# Nanobody design against a putative pterin-4-alpha-carbinolamine dehydratase

The starting design was a 118-residue nanobody (VHH) set against a mix of helix, strand and loop on its target, a putative pterin-4-alpha-carbinolamine dehydratase from Pseudomonadota. Residues are numbered sequentially along each chain, not by an antibody scheme.

Target: MPILLDDNALKVLKSEQTSWSFETDGRGMNIELKFDGFPSAIGFIMQVAIIADKMNHHPEWSNVYSTVKIRLTTHDAGGITDLDEALAKKIDKIALQLGAISI

Starting design: EVQLVESGGGLVQPGGSLRLSCAASDYTFSSYSNGWYRQAPGKGREFVAAIFRSGSTYYADSVKGRFTISRDNSKNTVYLQMNSLRAEDTAVYYCAAGPVSSGELGYWGQGTQVTVSS

Here is the predicted structure of the unmutated complex.
Amino acid sequence: MPILLDDNALKVLKSEQTSWSFETDGRGMNIELKFDGFPSAIGFIMQVAIIADKMNHHPEWSNVYSTVKIRLTTHDAGGITDLDEALAKKIDKIALQLGAISI
Amino acid sequence: EVQLVESGGGLVQPGGSLRLSCAASDYTFSSYSNGWYRQAPGKGREFVAAIFRSGSTYYADSVKGRFTISRDNSKNTVYLQMNSLRAEDTAVYYCAAGPVSSGELGYWGQGTQVTVSS
Repeated sequence: MPILLDDNALKVLKSEQTSWSFETDGRGMNIELKFDGFPSAIGFIMQVAIIADKMNHHPEWSNVYSTVKIRLTTHDAGGITDLDEALAKKIDKIALQLGAISI
Repeated sequence: EVQLVESGGGLVQPGGSLRLSCAASDYTFSSYSNGWYRQAPGKGREFVAAIFRSGSTYYADSVKGRFTISRDNSKNTVYLQMNSLRAEDTAVYYCAAGPVSSGELGYWGQGTQVTVSS
């Protein structure tokens, strides 16, 4: 079962995940990524999709051309859980491998 | 191991110019997208400019037309030419390789201070 992060865990996560922006109500975390082109953006999405499927935990996201916007939250918990934290860390790795920038 | 070292910061008058440099210790520097970020006191880190592996560039709206990022692969160096500087450009500027960073996986410099004041 996903575990809602308490205030201390959120502070740690914020300090480690500086490319992510955290919603003021604590319910979600967001990143906007720019890729060199559309194929790289789609490749990123597909790699994240494989991981999200294995975790049974899926992002809210959109793509326009070379930009991908991502929101992570756990709806059933009403906030950010250990699943969101884990998925965010994997997203960071894939984005780095594909040469993305955070904007 | 890749180390990034920024230089070229300093005190400058409004309307002035500075050129920041970021030198890499390892020859693989061009294998990454490179970027500049900045952080003003008490604020979060802000994206400034990026250059992709292909050489394509991308800029924050606040600096577009005033700042130019470039890369010299023969010197393993990324530059940020900053023109028409304003007080709000005052910040510590960080060079990054792979600008999406969890603090565990990206490479970041220690930063160089830019101060724009009369």

Much of the binder gathered around the target's C-terminal tail. Binder F47, A50, F52, Y58 and P99 surrounded target I101, while binder S33, Y37 and R53 hydrogen-bonded to the backbone of target G99, S102 and L98, respectively. On one flank, binder F52 lay across target K34, F35 and D36, and binder S54 hydrogen-bonded to D36. On the other, CDR3 reached target S19 and K93.

All structures, and the effect of every mutation, were computed rather than measured. Each candidate was made from the best design so far and compared with it.

## 1. E104R

Binder E104, in CDR3, had no steady contact with the target. The E104R variant was predicted to bind more strongly, and the mutation was carried forward.

The arginine found no steady partner either, although binder P99 now rested against target L96. Reversing the charge may have suited the acidic residues on this side of the target, but no direct contact explained the gain.

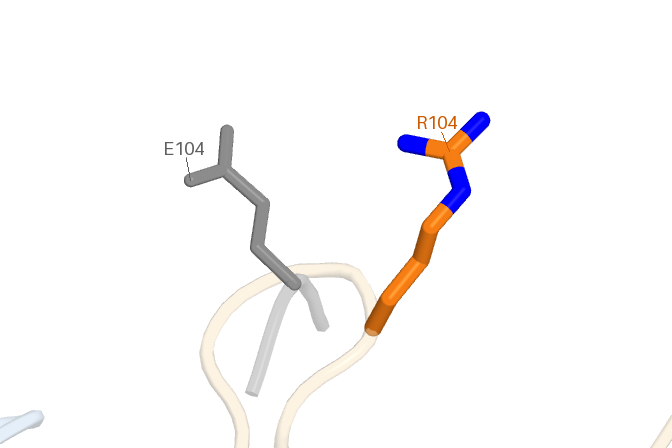
E104R, with no target residue close enough to draw; in close-ups the old side chain is gray, the new one orange and target residues blue. Only one of the repeated predictions is pictured each time, with dashes for its possible hydrogen bonds; only those that persist from model to model count as bonds in the text.

## 2. S102N

Binder S102, in CDR3, only grazed target E16. Under S102N, the modelled interface became neither stronger nor weaker, and serine stayed.

Asparagine came no closer to engaging E16. Elsewhere, binder Y32 gained contact with target L96 and binder S33 lost contact with target I101. Exchanging small polar side chains here seemed to matter little.

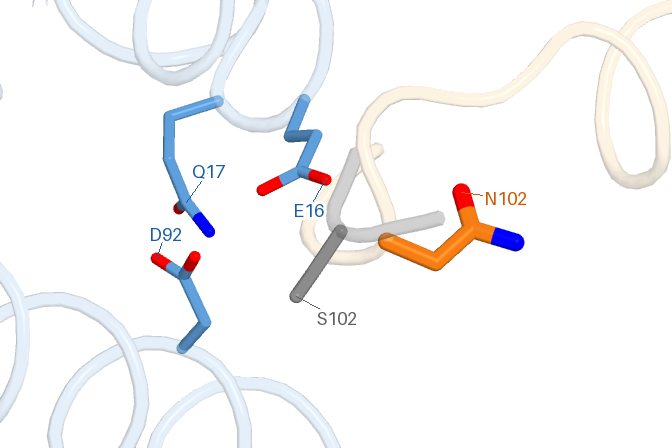
S102N, with target E16, Q17 and D92.

## 3. L105Y

Binder L105, in CDR3, leaned on target L96 in a helix. The L105Y mutation left the predicted grip about as it was and was not kept.

The tyrosine made only glancing contact with L96, while binder R45 gained a hydrogen bond to the backbone of target T18. The lost packing and the new bond may have offset each other.

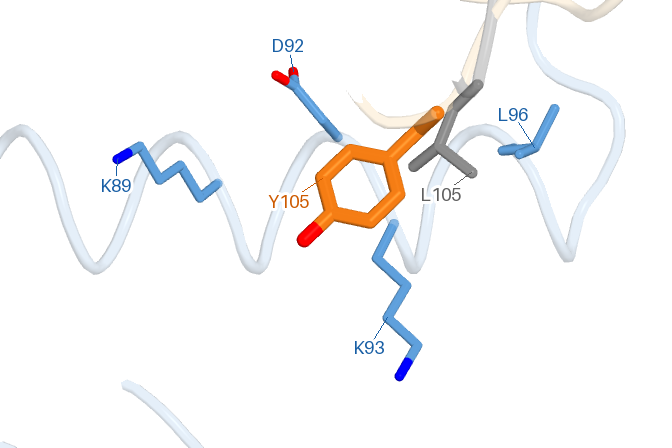
L105Y, with target K89, D92, K93 and L96.

## 4. S33K and S54Y

Binder S33, in CDR1, hydrogen-bonded to the backbone of target G99 and touched target I101. Binder S54, in CDR2, hydrogen-bonded to target D36. With S33K and S54Y together, the complex was expected to form far less readily, and both serines stayed.

No reliable binding pose emerged. Each mutation put a much larger side chain where a serine had made a close polar contact, so crowding was plausible, but their effects could not be separated.

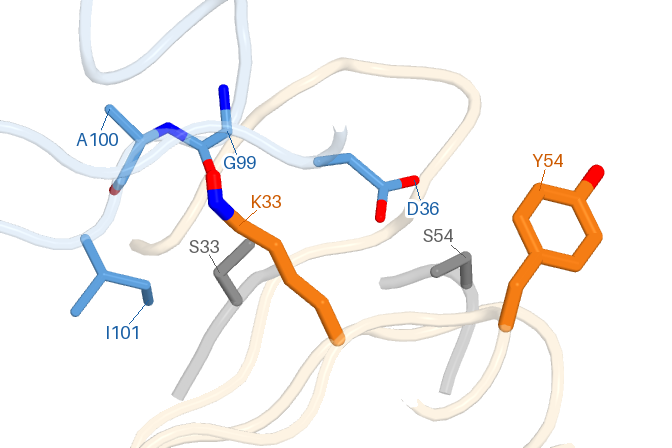
S33K and S54Y, with target D36, G99, A100 and I101.

## 5. A50Y

Binder A50, in CDR2, sat against target I101. In the prediction, A50Y fell far short of the best design so far and was dropped.

This candidate could not be placed on the target with confidence. Alanine's methyl group probably left room for I101 among the binder's surrounding aromatic rings, and a tyrosine would have filled that space.

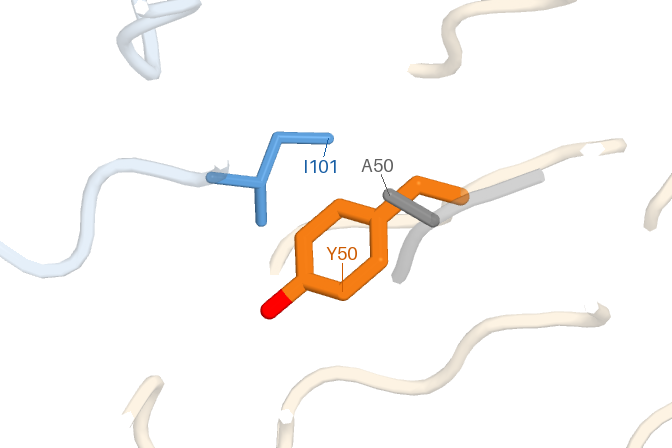
A50Y, with target I101.

## 6. Y32D

Binder Y32, in CDR1, had no consistent target partner. Following Y32D, the binder was predicted to bind about as strongly as before, and tyrosine was retained.

The aspartate also stayed clear of the target. That such a large change in size and charge passed unnoticed suggested that this side chain contributed little.

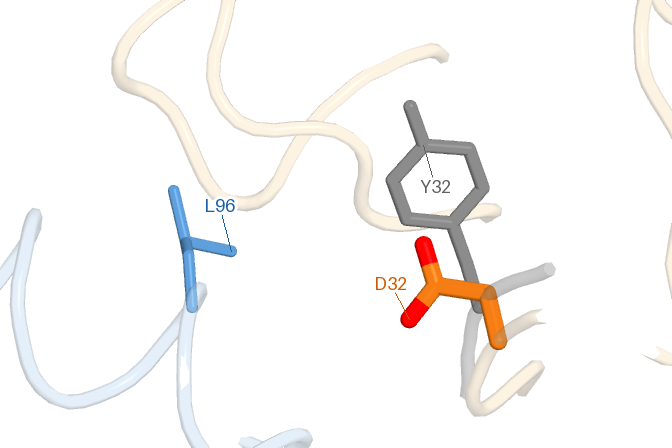
Y32D, with target L96.

## 7. N34D

Binder N34, in CDR1, just brushed target I101. The N34D variant was expected to bind about as strongly and was not adopted.

The aspartate had no steady target contact, and binder P99 lost its contact with target A100. Asparagine and aspartate are close in shape, and the added charge apparently lay too far from the interface to count.

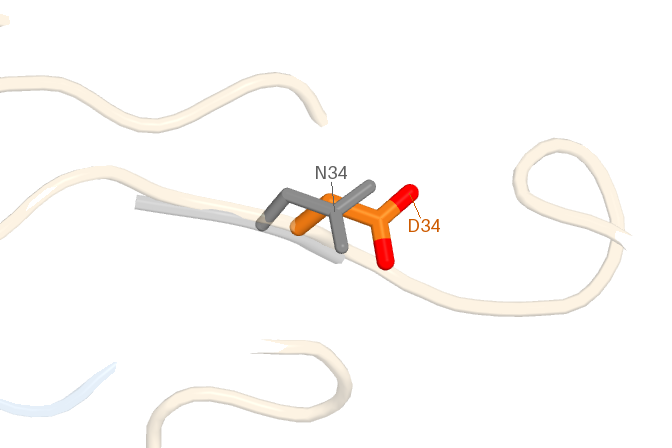
N34D, with no target residue close enough to draw.

## 8. S33Y

Binder S33 hydrogen-bonded to the backbone of target G99 and lay beside target I101. Under S33Y, the predicted interface became far weaker, so serine stayed.

The tyrosine pressed against G99 and I101, but the hydrogen bond was gone, as was the one from binder Y37 to target S102. The ring probably nudged the target's tail out of position. A need for a small residue here would also fit the result with S33K and S54Y.

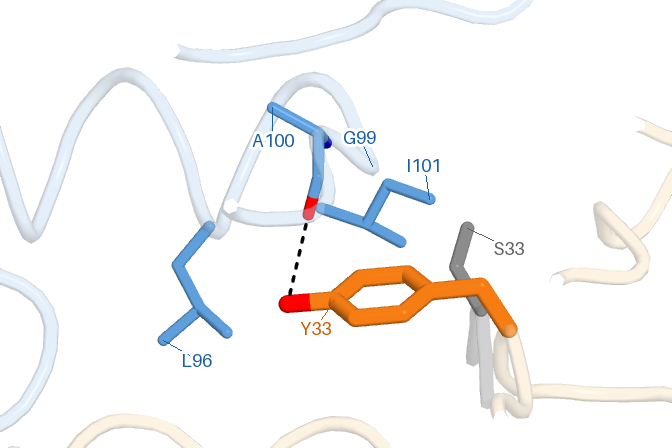
S33Y, with target L96, G99, A100 and I101.

## 9. S54N and S56R

Binder S54 and S56, both in CDR2, each hydrogen-bonded to target D36. Together, S54N and S56R loosened the modelled grip, and neither was kept.

Binder N54 touched D36 without a hydrogen bond, and binder R56 bonded to its backbone without forming a salt bridge. Binder P99 also lost contact with target A100. Short hydroxyl side chains seemed to fit the aspartate better, though either mutation could have caused the loss.

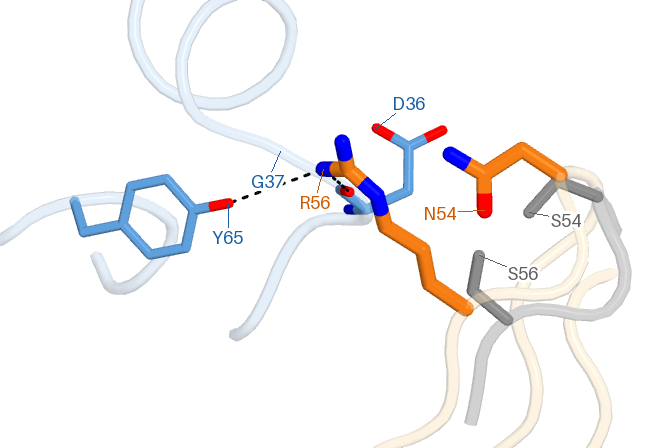
S54N and S56R, with target D36, G37 and Y65.

## 10. Y58A and G103E

Binder Y58, in CDR2, lay against target K34 and I103, while binder G103, in CDR3, skimmed target E16. With Y58A and G103E, the complex was predicted to form far less readily, and the pair was discarded.

The alanine scarcely reached K34, and the glutamate made no steady contact. Hydrogen bonds from binder Y37 to target S102 and from binder S101 to target S19 disappeared. Losing the aromatic surface, placing a negative charge near E16, or both could have been responsible.

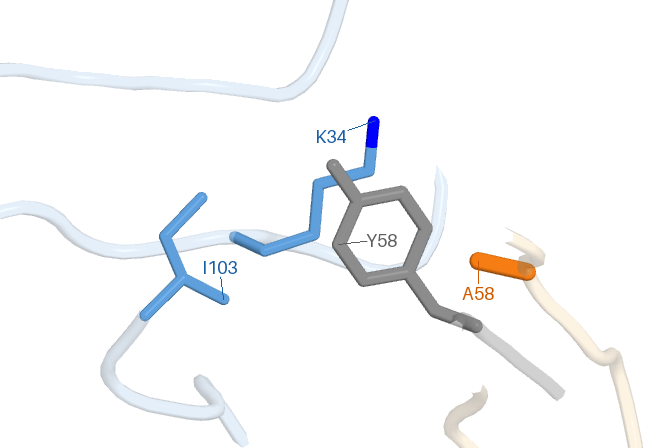
Y58A, with target K34 and I103.

## 11. R53L and S101G

Binder R53, in CDR2, had no steady contact in the best design so far. Binder S101, in CDR3, hydrogen-bonded through its backbone to target S19. The candidate with R53L and S101G was predicted to outperform that design, and both mutations were carried forward alongside E104R.

The leucine made no steady contact. The glycine kept the bond to S19 and added backbone-to-backbone hydrogen bonds with target T18 and S19. Binder Y32 gained contact with target L96 and binder L105 with target K93, while binder P99 lost target A100. Glycine's flexibility and lack of a side chain may have let the backbones approach, but it was never tested apart from R53L.

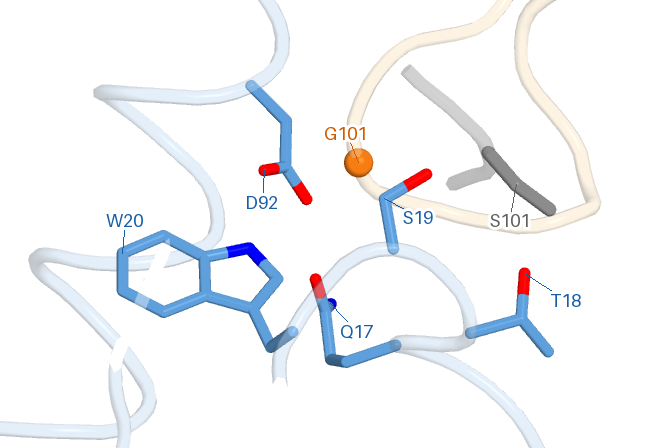
S101G, with target Q17, T18, S19, W20 and D92.

## 12. S54H and G101R

Binder S54 hydrogen-bonded to target D36, and binder G101 paired with the backbone of target T18 and S19. Following S54H and G101R, the binder was predicted to bind far more weakly, and both were rejected.

The histidine hardly met D36, the arginine had no steady partner, and binder L105 came away from target K93. Bulk at either position could have disrupted the close hydrogen bonding, so neither mutation could be singled out.

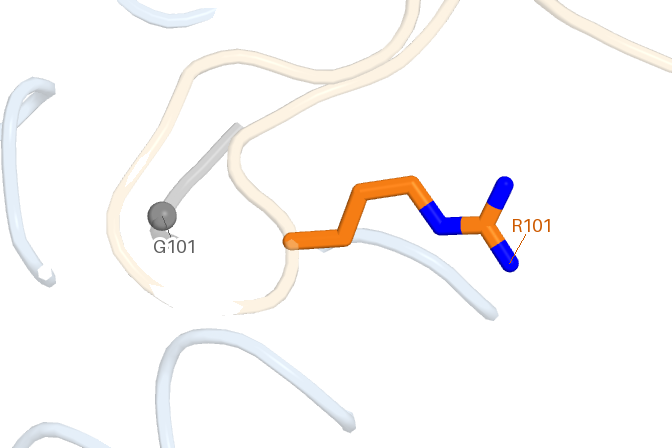
G101R, with the old binder laid onto the new pose and no target residue close enough to draw.

## 13. F52H

Binder F52, in CDR2, spanned target K34, F35, D36 and I101. The F52H variant was expected to bind far less strongly, and phenylalanine stayed.

No dependable pose was found. Histidine is aromatic too, but smaller and more polar, and it probably could not replace the hydrophobic ring that bridged this patch and the target's tail.

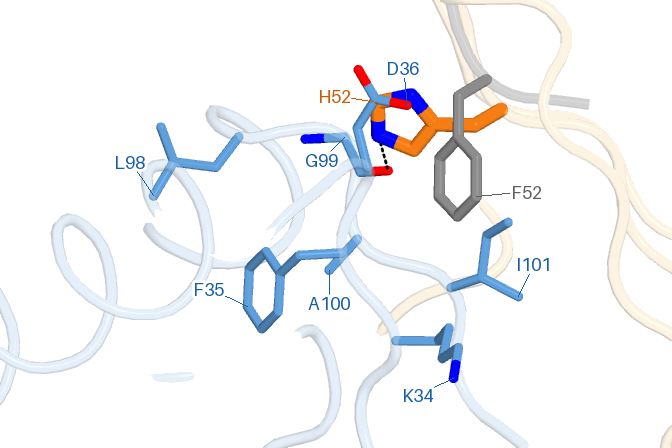
F52H, with target K34, F35, D36, L98, G99, A100 and I101.

## 14. R104M

Binder R104 lightly touched target E16. Under R104M, the computed interface became weaker, so arginine remained.

The methionine had no steady contact, and binder L105 lost its hold on target K93. Methionine is long and flexible but uncharged. Since arginine had now done better than both glutamate and methionine, its positive charge near E16 was the likely advantage.

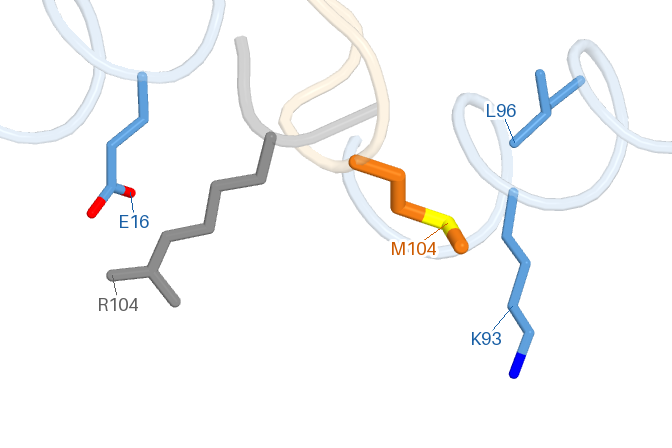
R104M, with target E16, K93 and L96.

## 15. G103N

Binder G103 made a backbone-to-backbone hydrogen bond with target E16, at the end of a helix. The G103N mutation greatly tightened the predicted grip and was carried forward.

Asparagine preserved that bond, added one to the backbone of target S15, and nestled against target E16 and T18. Binder R104 now lay along E16 and formed a salt bridge with it, and binder V100 gained contact with target D92. A short, neutral amide suits the exposed backbone carbonyls at a helix end, and this anchor probably steadied the neighboring CDR3 residues.

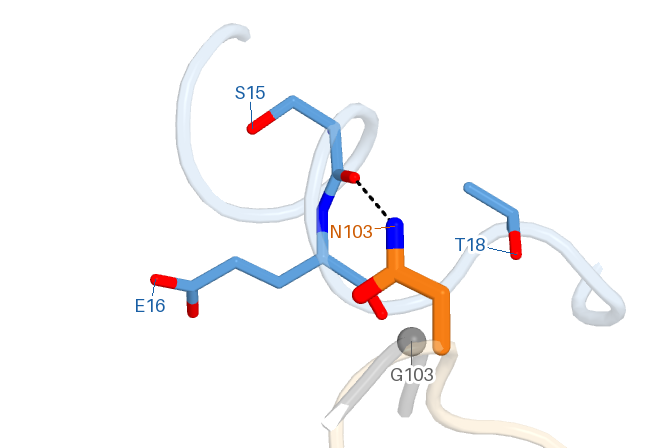
G103N, with target S15, E16 and T18.

## 16. N103Y

Binder N103 hydrogen-bonded to the backbone of target S15 and E16 and fitted against E16 and T18. With N103Y, the complex was expected to form far less readily, and asparagine stayed.

The tyrosine kept only a faint contact with E16. Binder V100 lost its packing against target D92, and binder R104 its packing against E16. The earlier gain therefore seemed to depend on asparagine's size and hydrogen bonding, which a bulky ring could not reproduce.

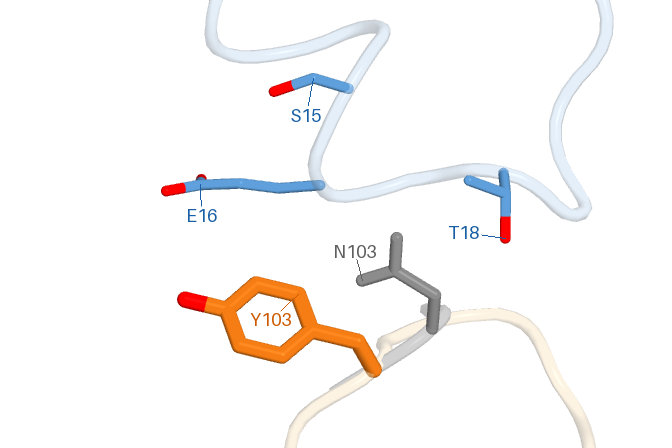
N103Y, with target S15, E16 and T18.

## 17. S56G and P99V

Binder S56 hydrogen-bonded to target D36. Binder P99, in CDR3, rested on target I101 and hydrogen-bonded through its backbone to target S102. The candidate with S56G and P99V was predicted to fall far behind the best design so far and was set aside.

The glycine was only just in reach of D36, and the valine only grazed target S19 and S102. Binder V100 lost its backbone hydrogen bond to S19, and binder S102 its packing against target D92. Proline's rigidity may have held CDR3 in shape, but the missing serine hydroxyl could also have contributed.

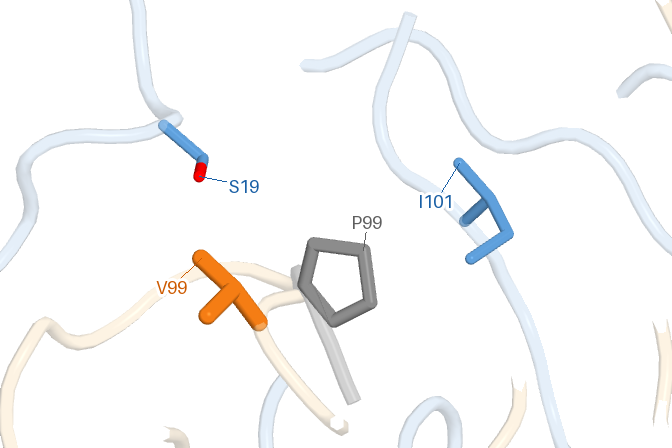
P99V, with target S19 and I101.

## The best design

The best design overall was candidate 15, which carried R53L, S101G, G103N and E104R. It was predicted to bind far more strongly than the starting design, with a confidently modelled interface.

Final design: EVQLVESGGGLVQPGGSLRLSCAASDYTFSSYSNGWYRQAPGKGREFVAAIFLSGSTYYADSVKGRFTISRDNSKNTVYLQMNSLRAEDTAVYYCAAGPVGSNRLGYWGQGTQVTVSS

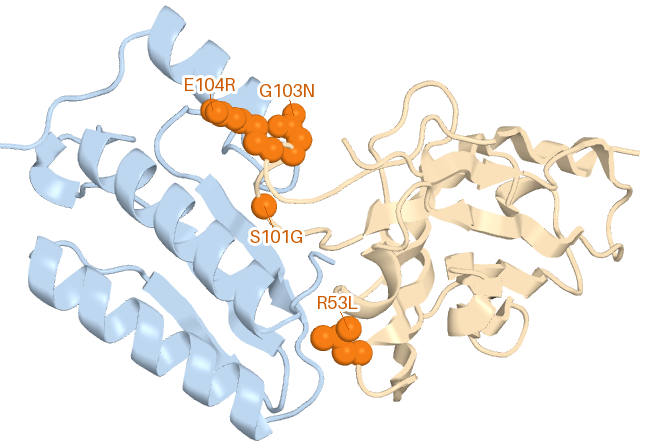
The final complex, with the target pale blue, the binder pale orange and the side chains that differ from the start shown as orange spheres.

## What this target wants from a binder

The predictions favored a snug hydrophobic seat for target I101, lined by binder F47, A50, F52 and P99, with binder Y58 covering target K34 and I103. Position 50 did best as a small residue and position 52 as a nonpolar ring. Around this seat they favored serines, at binder 33 for the backbone of target G99 and at binder 54 and 56 for target D36. The evidence for binder 54, 56, 58, 99 and 101 came only from paired mutations.

The predicted gains came mainly with closer CDR3 contact along target S15 to S19. The favored combination was glycine at binder 101 for backbone pairing, asparagine at 103 for the helix end, and a positive charge at 104 for target E16. The substitutions tried at binder 32, 34, 102 and 105 made little difference.

The predictions argued against bulky side chains at binder 33, 50 and 103, a polar ring at 52, and removing the positive charge at 104.